The starting design is an 85-residue helical minibinder against an S24 family peptidase from Klebsiella.

Target: MNTGGEHEAKVQSRNSASDTFRVDVLDLTVSAGPGIINNEFIEVLRSVEYSESDARQMFNGRKADQIRIINVRGDSMSGTIEPGDLLFVDISVQRFDGDGIYAFLYDETAHVKRLQMMKDKLIVISDNKTYVPWEPIEKDEMNRVFVFGKVIGSMPQTYRKHG

Starting binder: SKKEKLKKIVKKVKKLKEKYKKKGKKEFKKELKKLLKEELESPEEYREIIEELSEEFRGSGLIFVLLEIVRVLFSLIREAEEKEQ

A model of the two together, with the target as the first chain:
Amino acid sequence: MNTGGEHEAKVQSRNSASDTFRVDVLDLTVSAGPGIINNEFIEVLRSVEYSESDARQMFNGRKADQIRIINVRGDSMSGTIEPGDLLFVDISVQRFDGDGIYAFLYDETAHVKRLQMMKDKLIVISDNKTYVPWEPIEKDEMNRVFVFGKVIGSMPQTYRKHG
Amino acid sequence: SKKEKLKKIVKKVKKLKEKYKKKGKKEFKKELKKLLKEELESPEEYREIIEELSEEFRGSGLIFVLLEIVRVLFSLIREAEEKEQ
């Protein structure tokens, strides 16, 4: 099992823009639980480079500038997304475009949840079934929701020291 | 008209976007809040400008700028609704 994490890109500086697939990591945390009010600016913390082969497999042909990496706190999506995972978000998706997992603002707070459209109502689902779903967001209340991306993947942050 | 007013404000926000790139995020947020409070007053107006801004910034690589703008607008909505109570 010596190669399980070796396809991950390293954070490093580079000399050529056309040779690597660079994805920005944002200073943004979304909540898989009670909403979080972020008082600080969202900044690019660092960039992560992926080989073209890894990017193809992970991002299915999306361009690097469509993807951002953000953090998740809380356990309401456990079983699918664990607390502390890195979330890979397609930020070109800025509205609901079909059932899936989304990063969005509800009023001022940032969330990650499964969204479904059902008869003009937006259903907000926690994959951890010990949480109750939100009250459906009615059509006339959807203006309190601002989708800023669709989650296309997640990755645990686990370091195991062997030396 | 109301829609023409909103589009003028969107243009002003786009001009401020260039300051964001040059002056840093704290100054951008400060100037943005001032602009929006000078041009708009009601929660309804703030919500309407979010829709116009979303259309204008759709698909851009400036998602964190847009997100900050929307968060400022949501905070202004909360402030305005509290004042009406």

Every structure and effect here is predicted, and nothing comes from binding measurements.

Binder helix 4 supplies most of the interface. Its Leu66, Leu67, Val70 and Phe74 cover a hydrophobic patch formed by target Leu105, Phe146 and Phe148, while its Arg78 pairs with target Glu108. Helix 2 rests against target loop residue Phe41, and helix 3 reaches target Asn143.

## Design 1: R47Y

R47Y, in helix 3, leaves expected binding about the same, so the starting design remains the parent. Tyrosine lies against target Asn143 as arginine does, suggesting that this contact does not require a positive charge.

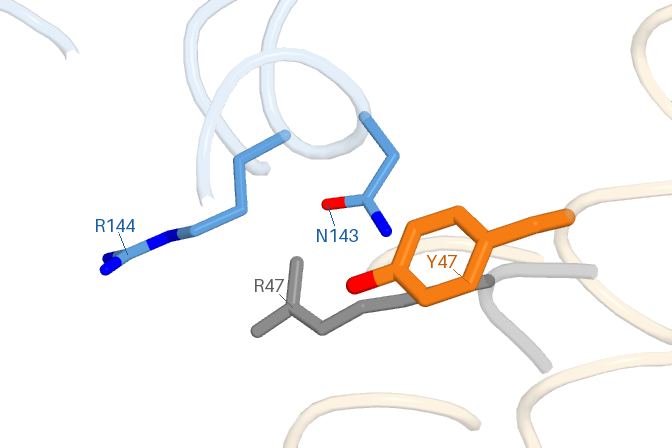
R47Y beside target Asn143 and Arg144, with the old side chain gray, the new one orange and target residues blue. Throughout, dashed lines are the polar contacts of just the one model drawn; the text goes by what most predictions agree on, which may be fewer bonds.

## Design 2: G61Y

With G61Y, in the loop before helix 4, the design is expected to bind about as well as the parent, and glycine stays. Either residue only grazes target Arg68, so the added ring finds little to hold.

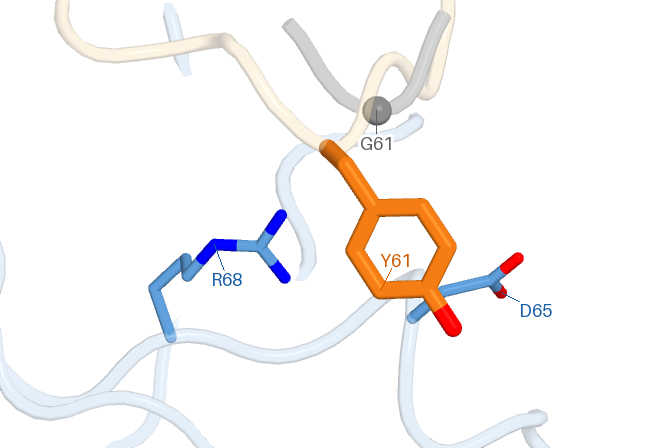
G61Y near target Asp65 and Arg68.

## Design 3: R58T

The helix 3 replacement R58T makes no clear difference to predicted binding and is set aside. Threonine removes a positive charge near target Arg95 but only brushes target Gln94. Any relief from repulsion seems too small to matter.

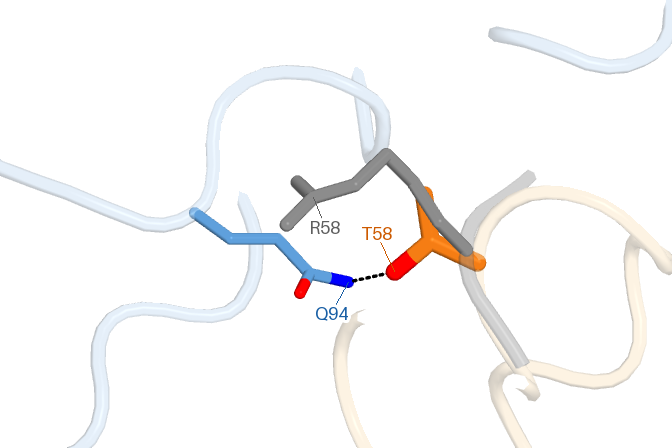
R58T near target Gln94, with the old binder overlaid on the new pose.

## Design 4: E55K

E55K, also in helix 3, is expected to give a stronger binder, which becomes the parent. Neither side chain touches the target steadily. Elsewhere, binder Phe28 meets target Phe41, and binder Arg58 settles against target Gln94 and hydrogen-bonds to the target Ile91 backbone. The charge reversal may therefore act indirectly.

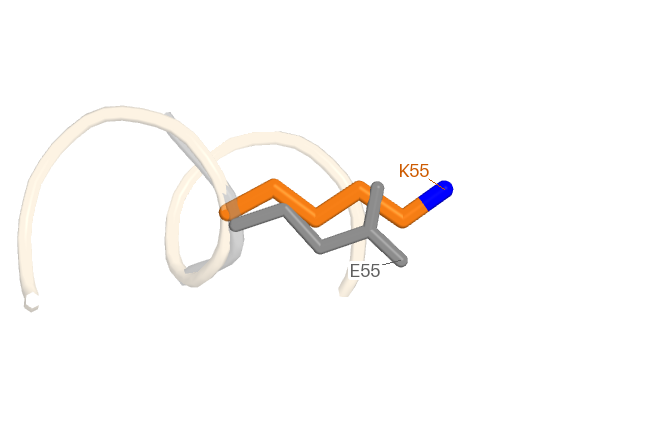
E55K with the old binder overlaid on the new pose and no target residue close enough to draw.

## Design 5: F64V

A stronger binder is expected from F64V, early in helix 4, and the replacement is carried forward. Phenylalanine contacts target Ile42 and Val44, whereas valine sits against target Leu26 and Glu43 and makes a backbone hydrogen bond to Glu43. Removing the rigid ring may let the main chain approach this target loop.

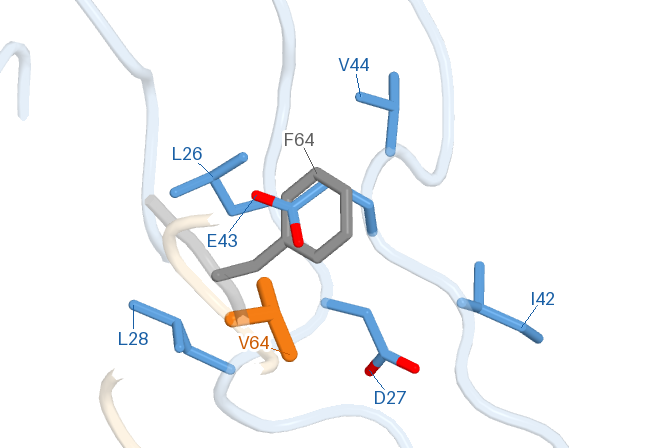
F64V among target Leu26, Ile42, Glu43 and Val44.

## Design 6: L67E

L67E, in helix 4, is expected to bind neither more strongly nor more weakly, and is not kept. Glutamate retains leucine's contacts with target Leu28 and Phe148 but loses Leu105 and Phe146. A charge usually suits such hydrophobic surroundings poorly, and the contacts do not explain the tolerance.

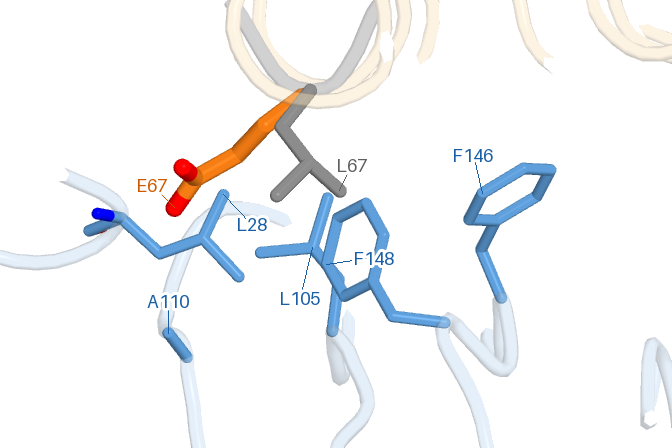
L67E with target Leu28, Leu105, Phe146 and Phe148.

## Design 7: G61F

The loop replacement G61F is expected to make a far weaker binder and is dropped. Glycine skims target Glu43, while phenylalanine finds no lasting partner. The pose shifts, separating binder Leu67 from target Leu28 and binder Glu68 from target Phe41. Tyrosine is tolerated here in the starting design, so any need for glycine's small size or flexibility may be particular to this parent.

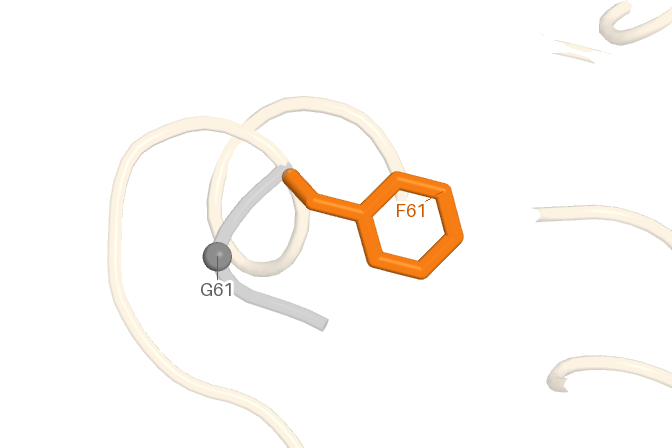
G61F, with no target residue near enough to show.

## Design 8: F28H

Predicted binding holds level with F28H in helix 2, and the parent stands. Histidine takes over phenylalanine's contact with target Phe41, so either ring appears to serve. Binder Lys29 gains a salt bridge to target Glu40, perhaps offsetting hydrophobic contacts lost by binder Leu66 and Leu67.

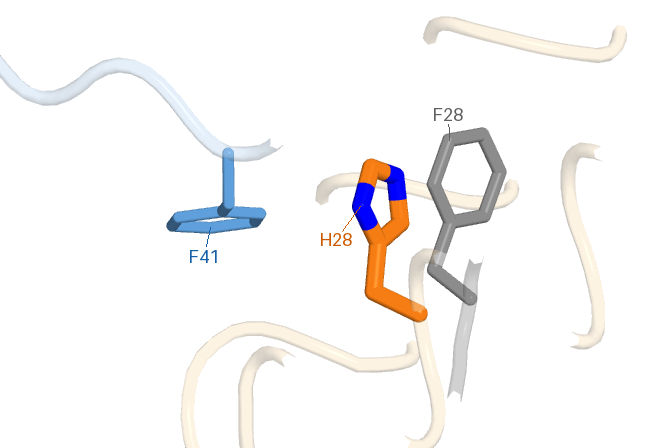
F28H beside target Phe41.

## Design 9: I50L

I50L, in helix 3, yields a binder of similar expected strength and is not adopted. Isoleucine touches target Phe146, while leucine has no steady target contact. That contact seems dispensable, possibly because helix 4 also covers the ring.

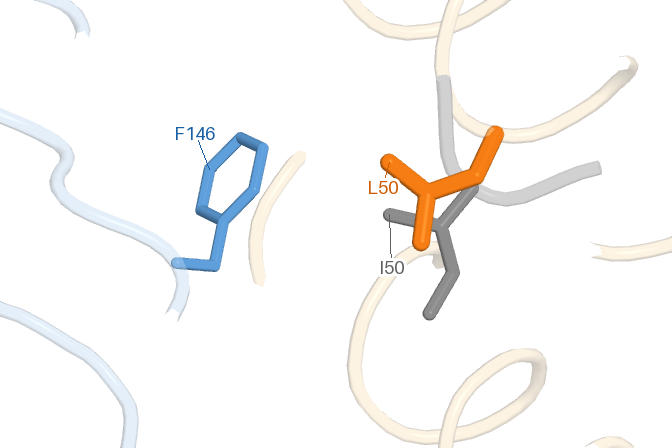
I50L near target Phe146.

## Design 10: V64K

With V64K in helix 4, expected binding is essentially unchanged, so valine stays. Lysine trades packing against target Leu26 and Glu43 for a salt bridge to target Asp27 and hydrogen bonds to the target backbone at Asp27 and Ile42. It shares valine's backbone hydrogen bond to Glu43, which phenylalanine lacks, and this may be why both serve.

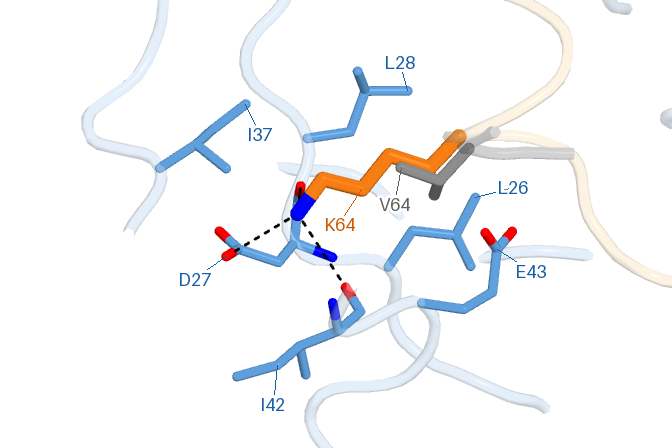
V64K among target Leu26, Asp27, Ile42 and Glu43.

## Design 11: R47K

The design carrying R47K in helix 3 is expected to be a weaker binder and is discarded. Lysine keeps the charge and the contact with target Asn143, although binder Leu67 parts from target Leu28. With tyrosine tolerated here earlier, the local contacts offer no clear explanation.

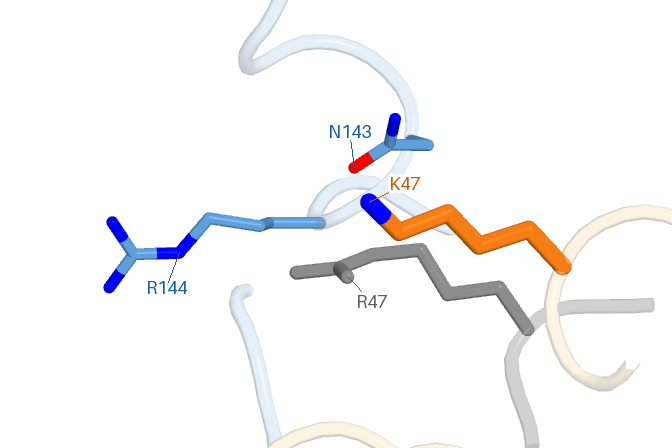
R47K beside target Asn143 and Arg144.

## Design 12: L67I

L67I, in helix 4, is expected to produce a stronger binder, and this is the new parent. Isoleucine keeps target Leu28, Leu105 and Phe148 but gives up Phe146, and binder Ile63 loses target Phe148. Branching closer to the backbone may fit the patch better, though the contacts alone do not account for the gain.

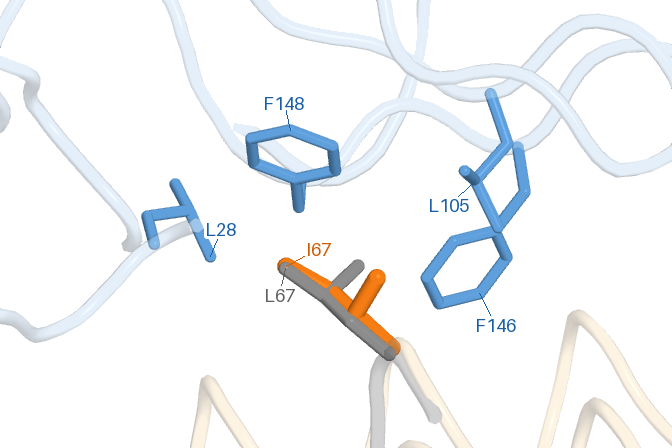
L67I with target Leu28, Leu105, Phe146 and Phe148.

## Design 13: R71H

A weaker binder is expected from R71H in helix 4, so arginine is retained. Histidine still touches target Glu108 and hydrogen-bonds to its backbone, but no longer reaches target Leu105. Binder Ser75 also loses its hydrogen bond to Glu108. Arginine's length probably lets it span the hydrophobic patch and the acidic loop.

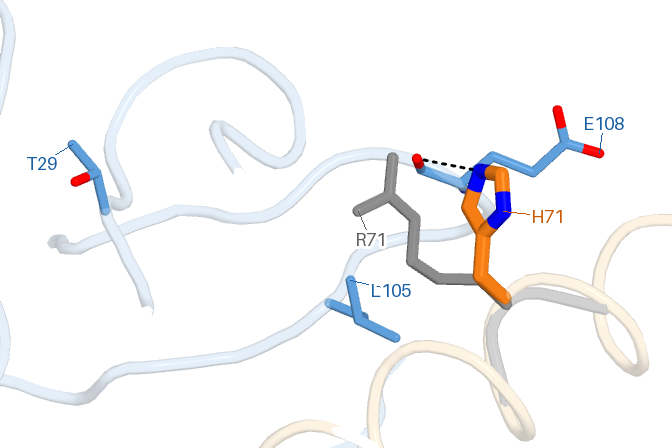
R71H near target Thr29, Leu105 and Glu108.

## Design 14: L66Q

With L66Q in helix 4, the design is expected to be a weaker binder and goes no further. Glutamine stays against target Phe146 and adds a hydrogen bond to target Gln94, but binder Arg58 loses its bonds to the target backbone at Ile91 and Val147. The amide may disturb that network and cover the aromatic ring less well than leucine.

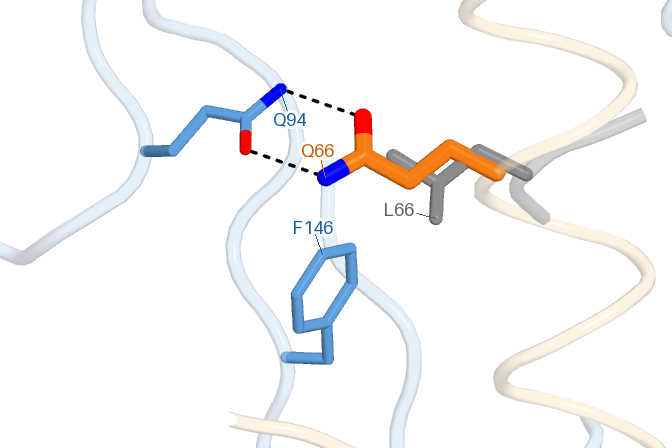
L66Q with target Gln94 and Phe146.

## Design 15: R78M

R78M, late in helix 4, is expected to weaken the binder and is left out. Methionine leans on target Asp107 in place of arginine's salt bridge to target Glu108, and binder Ser75 loses its hydrogen bond to Glu108. A neutral side chain seems a poorer match for this acidic loop.

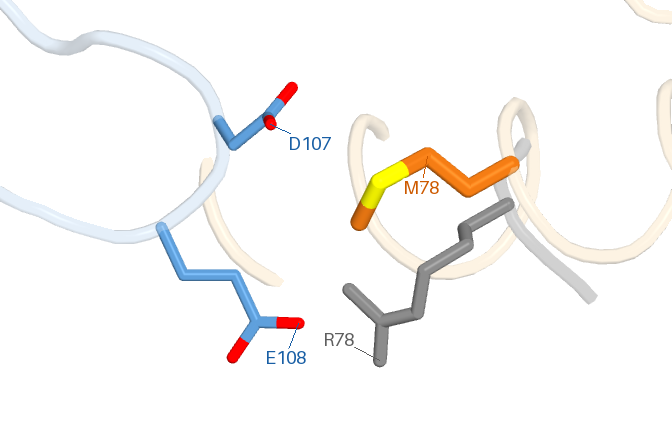
R78M beside target Asp107 and Glu108.

## The final design and what the target favors

The best design is design 12, which carries E55K/F64V/L67I. It is expected to be a far stronger binder than the start, and its interface is predicted with confidence.

Final binder: SKKEKLKKIVKKVKKLKEKYKKKGKKEFKKELKKLLKEELESPEEYREIIEELSKEFRGSGLIVVLIEIVRVLFSLIREAEEKEQ

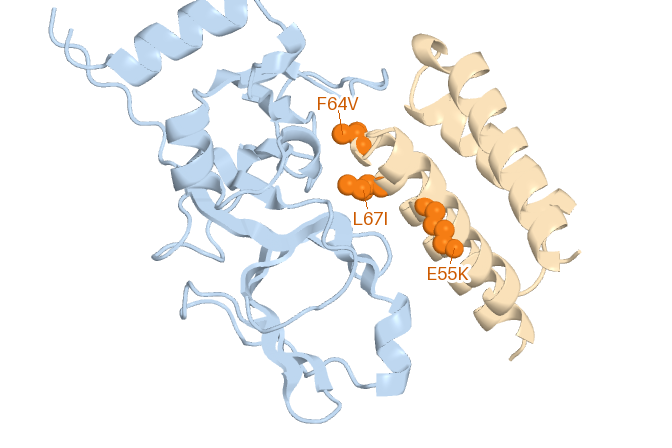
The final complex, with the target pale blue, the binder pale orange and the E55K/F64V/L67I side chains as orange spheres.

The predictions favor a hydrophobic helix 4 face, with binder Leu66, Ile67, Val70 and Phe74 covering target Leu28, Leu105, Phe146 and Phe148. Isoleucine does best of the residues tried at binder position 67. At position 64, valine or lysine suits the target loop, each with a backbone hydrogen bond to target Glu43.

Around this core, the models prefer long, positive side chains, binder Arg71 and Arg78, facing target Glu108. Binder Lys55 appears to help without a steady target contact. Binder positions 28, 50 and 58 each tolerate the replacement tried, without a predicted gain.

The binder changes that the predictions advise against are glutamine at 66, histidine at 71, methionine at 78, lysine at 47 and, above all, phenylalanine in place of loop Gly61.